Researcher: The target is an EthD family reductase from a Gammaproteobacteria bacterium: MLKVLVLVHRRPGLTHEEFTRGYRDEVGPAVAQNVPGVIRYAQNHHPQQRDGSDAPWDGVGELWLADLAAWQRVQEFAASPAGQAVVDLEAKYIDRSRMTILVCDEVVMKDDGAEMPRPPQPLPADSGGAGGTASGA

The starting nanobody is: QVQLAESGGGLVQPGGSLRLSCSASGGNLDFFDVGWYRQAPGKQRELVASIYAYNGGKTNYADSVKGRFTISRDNVEKRVYLEMNNLKPEDTAVYYCNAKVGSSEYWGQGTQVTVSS

Modeller: The structures, and every verdict on whether a mutation helps, harms or maintains binding, are computed rather than measured.

Researcher: Numbering sequentially along each chain, what does G to N at position 56 of the nanobody do?

Modeller: Predicted affinity falls. G56, in CDR2, only grazes target M99, and the asparagine finds no lasting partner. Its neighbour N55 also loses a hydrogen bond to the backbone of target I101, so the loop may depend on glycine's flexibility.

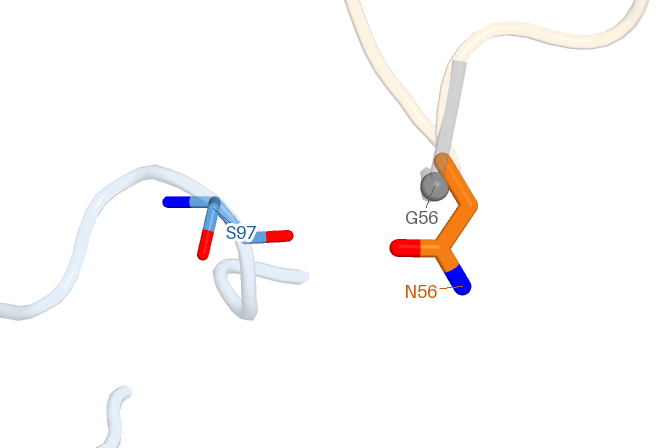
G to N at position 56 near target S97, with the old side chain gray, the new one orange and target residues blue. Dashes in these pictures mark polar contacts in a single prediction; some don't hold up in repeat predictions, and the text doesn't count them.

Researcher: What about N to A at position 28, Y to N at 54 and N to L at 55?

Modeller: That variant underperforms badly in silico. Originally, N28 in CDR1 shares a backbone hydrogen bond with target A79. In CDR2, Y54 rests against target R96 and I101, while N55 touches target T100 and bonds to I101. The variant cannot be placed reliably, and no single mutation can be blamed.

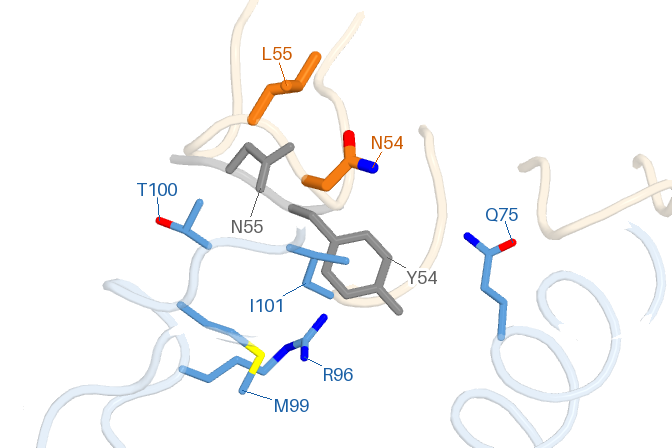
Y to N at 54 and N to L at 55, overlaid on the earlier pose, with target R96, M99, T100 and I101.

Researcher: And G to W at position 27, F to V at 31 and S to K at 104?

Modeller: Computed binding goes up, making this variant the incumbent. In CDR1, G27 hardly reaches target A79, whereas tryptophan's broad ring covers A79, S80 and P81. The smaller V31 keeps target A79 but gives up A78, V87 and R96. In CDR3, K104 lies against the oppositely charged target E76, replacing serine's hydrogen bond. Binder N28 gains hydrogen bonds to target Q84 and the A78 backbone, and binder Y54 picks up target M99. The mutations' separate contributions are unknown.

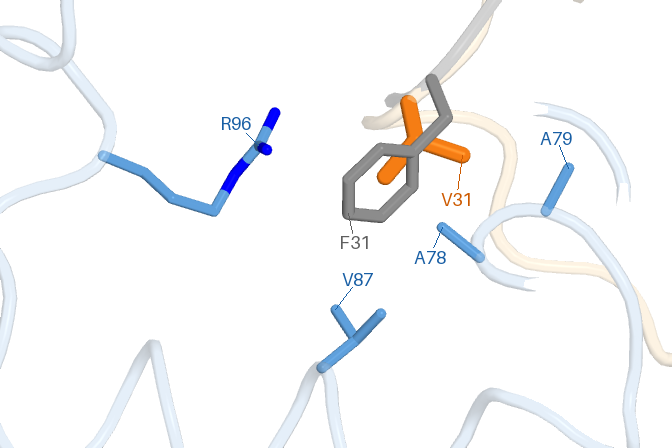
F to V at position 31, with target A78, A79, V87 and R96.

Researcher: Building on that, how does F to K at position 32 fare?

Modeller: Predicted affinity falls sharply. F32, in CDR1, sits against target A79, and with lysine no dependable binding arrangement emerges. A charged group is probably a poor partner for alanine's nonpolar methyl.

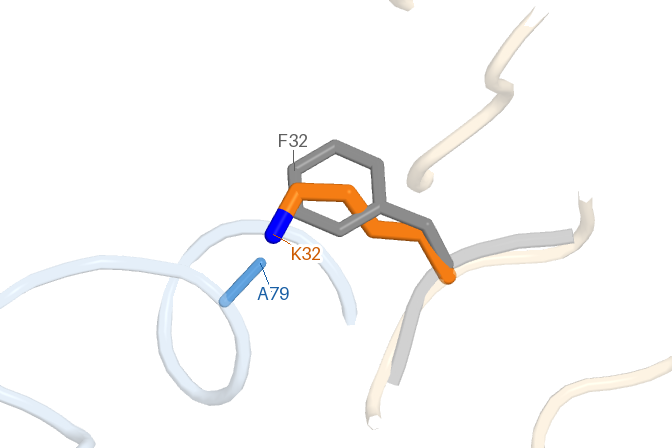
F to K at position 32, with target A79.

Researcher: What happens with N to M at position 28, V to Y at 101 and S to N at 103?

Modeller: Computed binding goes down steeply. In the incumbent, N28 hydrogen-bonds to target A78, A79 and Q84. In CDR3, V101 nestles against target Q75, E76 and A79, and S103 bonds to that same E76. Larger side chains could disrupt either loop's fit, but the variant's placement is too uncertain to tell.

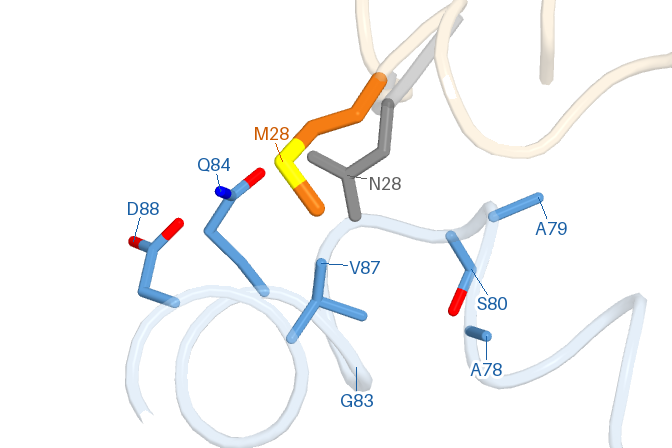
N to M at position 28, superimposed on the earlier pose, with target residues including A78, A79 and Q84.

Researcher: How about N to I at position 55?

Modeller: It underperforms the incumbent in silico. N55 bonds to the backbones of target M99 and I101 and touches T100, while isoleucine merely brushes M99. The nanobody shifts, its N28 leaving target A78 and A79 for V87 and a further bond to Q84. A branched hydrophobic residue seems ill suited to lying beside polar backbone groups.

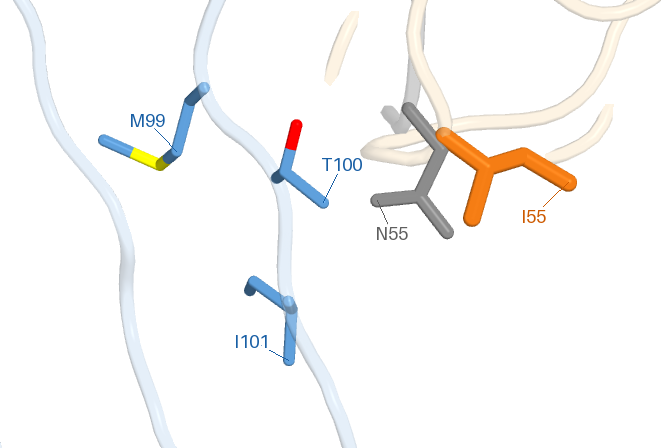
N to I at position 55, with target M99, T100 and I101.

Researcher: And S to T at position 103?

Modeller: Predicted affinity is about unchanged, so serine stays. Threonine retains a hydroxyl and the hydrogen bonding to target E76. It also touches target Q72, apparently to little effect.

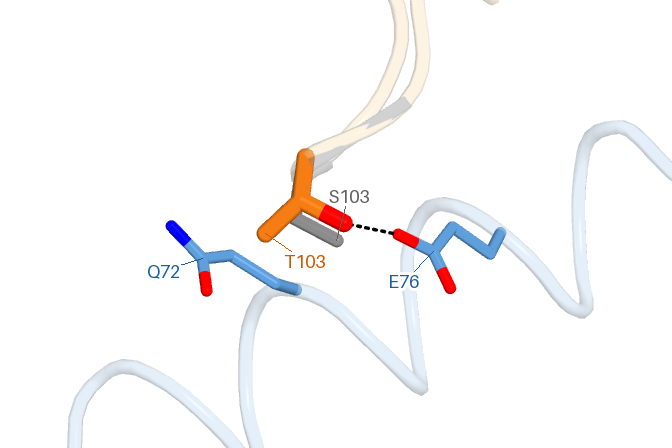
S to T at position 103, with target Q72 and E76.

Researcher: What does G to I at position 56 give?

Modeller: Predicted affinity is lower. Glycine skims target S97 and M99, but isoleucine holds no stable contact. Binder N28 again trades target A78 and A79 for contacts at Q84 and V87. As with asparagine here, adding a side chain may strain the loop.

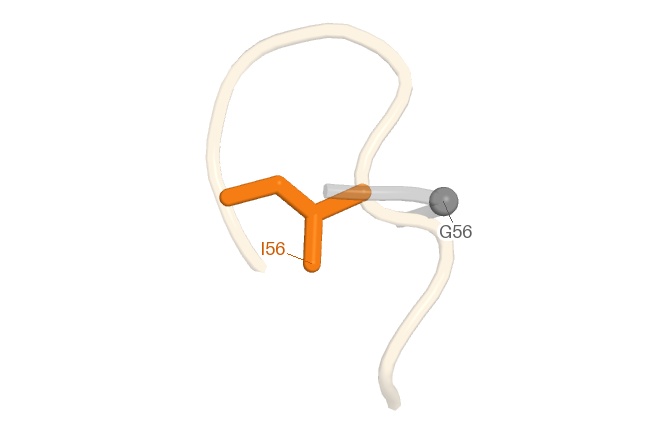
G to I at position 56, with the old binder laid onto the new pose and no target residue near enough to draw.

Researcher: What about D to Y at position 30?

Modeller: Computed binding goes down. D30, in CDR1, forms a salt bridge with target R96. Tyrosine leans on target V87 and R96 instead, and binder N55 loses touch with target T100. The added packing probably cannot replace the charge pair.

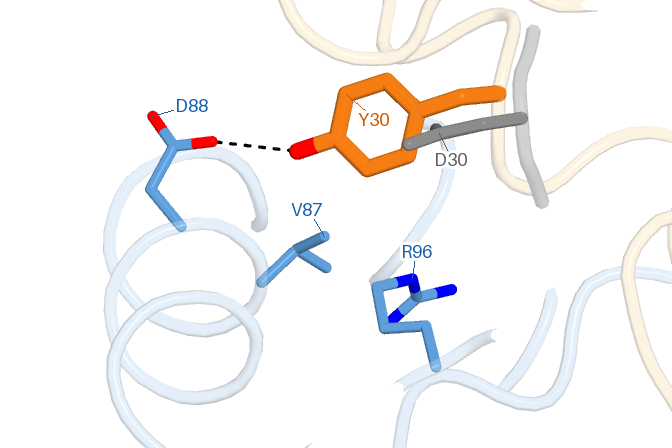
D to Y at position 30, with target V87, D88 and R96.

Researcher: And Y to D at position 54?

Modeller: This variant underperforms in silico. Tyrosine spans target M99 and I101, while aspartate reaches only I101. Binder N28 also loses its bonds to target A78 and Q84. The hydrophobic methionine and isoleucine plausibly prefer a ring to a short, charged group.

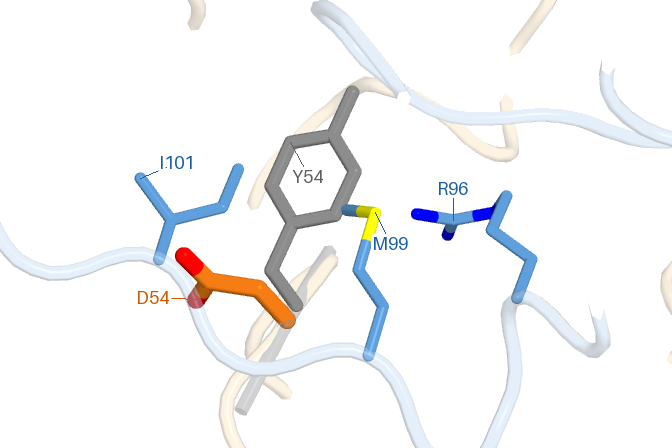
Y to D at position 54, with target R96, M99 and I101.

Researcher: How do G to S at position 26, Y to E at 54 and N to S at 55 fare together?

Modeller: Predicted affinity falls. Position 26, in CDR1, scarcely meets target P81 either way. S55 bonds to the backbones of target R98 and M99 but lacks asparagine's contacts with T100 and I101. E54 keeps target I101 and loses M99, echoing aspartate there, though its own effect isn't isolated.

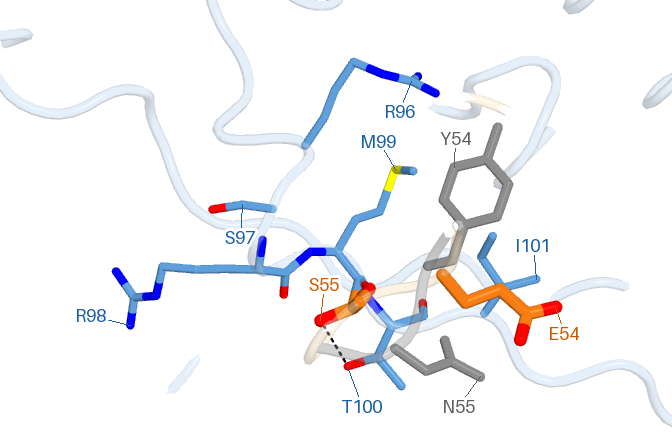
N to S at 55 and Y to E at 54, with target R96 through I101.

Researcher: What of V to E at position 31, A to Y at 53 and G to S at 102?

Modeller: Predicted affinity is far lower. Where V31 touches only target A79, glutamate adds A78 and a salt bridge to R96. A53 in CDR2 and G102 in CDR3 make only glancing contact, whereas Y53 meets target M99 and I101, and S102 touches target Q72 and bonds to E76. These gains don't explain the result. Elsewhere, binder N28 and N55 lose hydrogen bonds to target Q84 and I101 respectively, which may contribute.

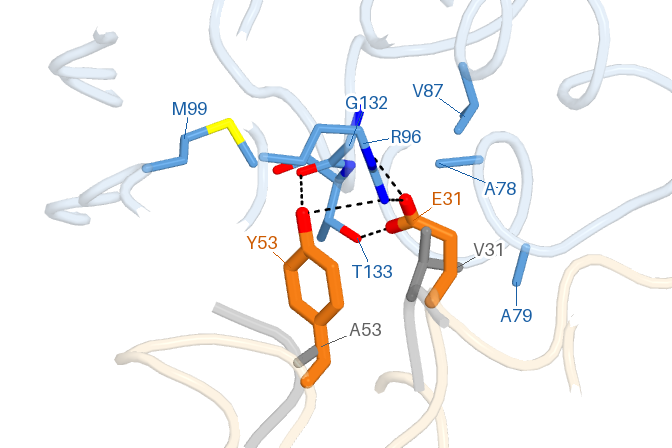
V to E at 31 and A to Y at 53, with target residues including A78, A79, R96 and M99.

Researcher: And W to V at position 27, D to W at 30 and G to Y at 56?

Modeller: The variant underperforms by a wide margin in silico. V27 touches target Q84 instead of A79, S80 and P81. W30 exchanges the salt bridge for packing against target V87, A91 and R96, and Y56 reaches target R98. Binder N28 also lets go of target A78 and A79. Any of these changes could matter.

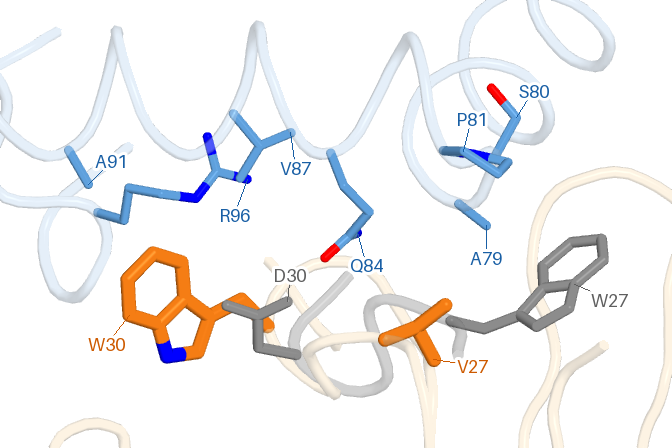
D to W at 30 and W to V at 27, with target residues including A79, P81, Q84, V87 and R96.

Researcher: What does N to D at position 55 do?

Modeller: Predicted affinity rises, and the mutation joins the incumbent. Aspartate keeps the backbone hydrogen bond with target M99 while dropping T100 and I101, and binder G56 gains a backbone bond with target S97. Similar in shape to asparagine, it may help the loop settle differently. Its charge might also suit the nearby target R96 and R98, although it forms no salt bridge.

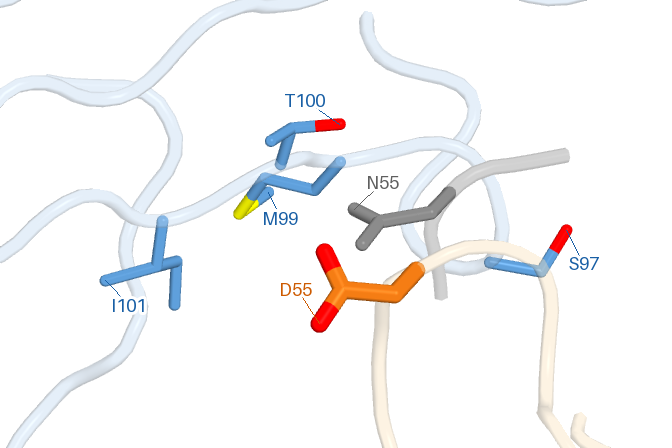
N to D at position 55, with target S97, M99, T100 and I101.

Researcher: How about F to M at position 32?

Modeller: It outperforms the incumbent in silico and is kept. Methionine contacts target A79, as phenylalanine does. Binder N28 now reaches target V87 and binder V31 reaches target R96, although binder Y54 loses a hydrogen bond to that arginine and binder V101 parts from target E76. A flexible side chain that stays nonpolar, unlike lysine, may let CDR1 fit more snugly.

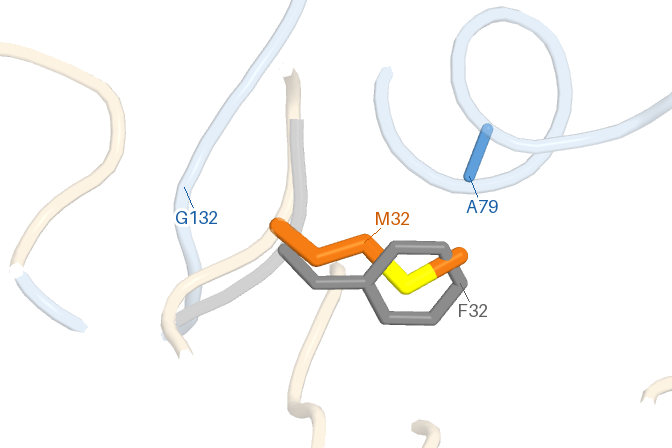
F to M at position 32, with target A79 and G132.

Researcher: Which design comes out best overall?

Modeller: The one carrying W27, V31, M32, D55 and K104, with a confidently modelled interface and far higher predicted affinity than the start: QVQLAESGGGLVQPGGSLRLSCSASGWNLDVMDVGWYRQAPGKQRELVASIYAYDGGKTNYADSVKGRFTISRDNVEKRVYLEMNNLKPEDTAVYYCNAKVGSKEYWGQGTQVTVSS

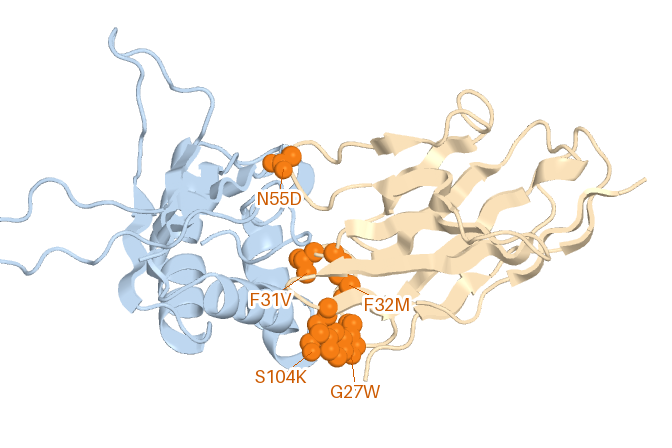
The whole final complex, with the target pale blue, the binder pale orange and side chains that differ from the start as orange spheres.

Researcher: So what does this target want from a binder?

Modeller: The predictions favor a CDR1 gathered around target A79, with a broad ring at 27, asparagine at 28 for hydrogen bonds to the target backbone, and nonpolar side chains at 31 and 32. Aspartate at 30 pairs with target R96, and framework K78 makes another salt bridge with target D88.

In CDR2, they favor tyrosine at 54, covering target M99, I101 and G132 through A134, followed by aspartate at 55 and glycine at 56, whose backbones bond to target M99 and S97. In CDR3, V101 rests on target Q75 and A79, while K104 and either serine or threonine at 103 engage target E76.

They argue against lysine at 32, an aromatic replacement for D30, an acid at 54, a branched hydrophobic residue at 55 and added bulk at 56. They also favor preserving the fit of CDR1 and CDR2 together over collecting new contacts at any one position.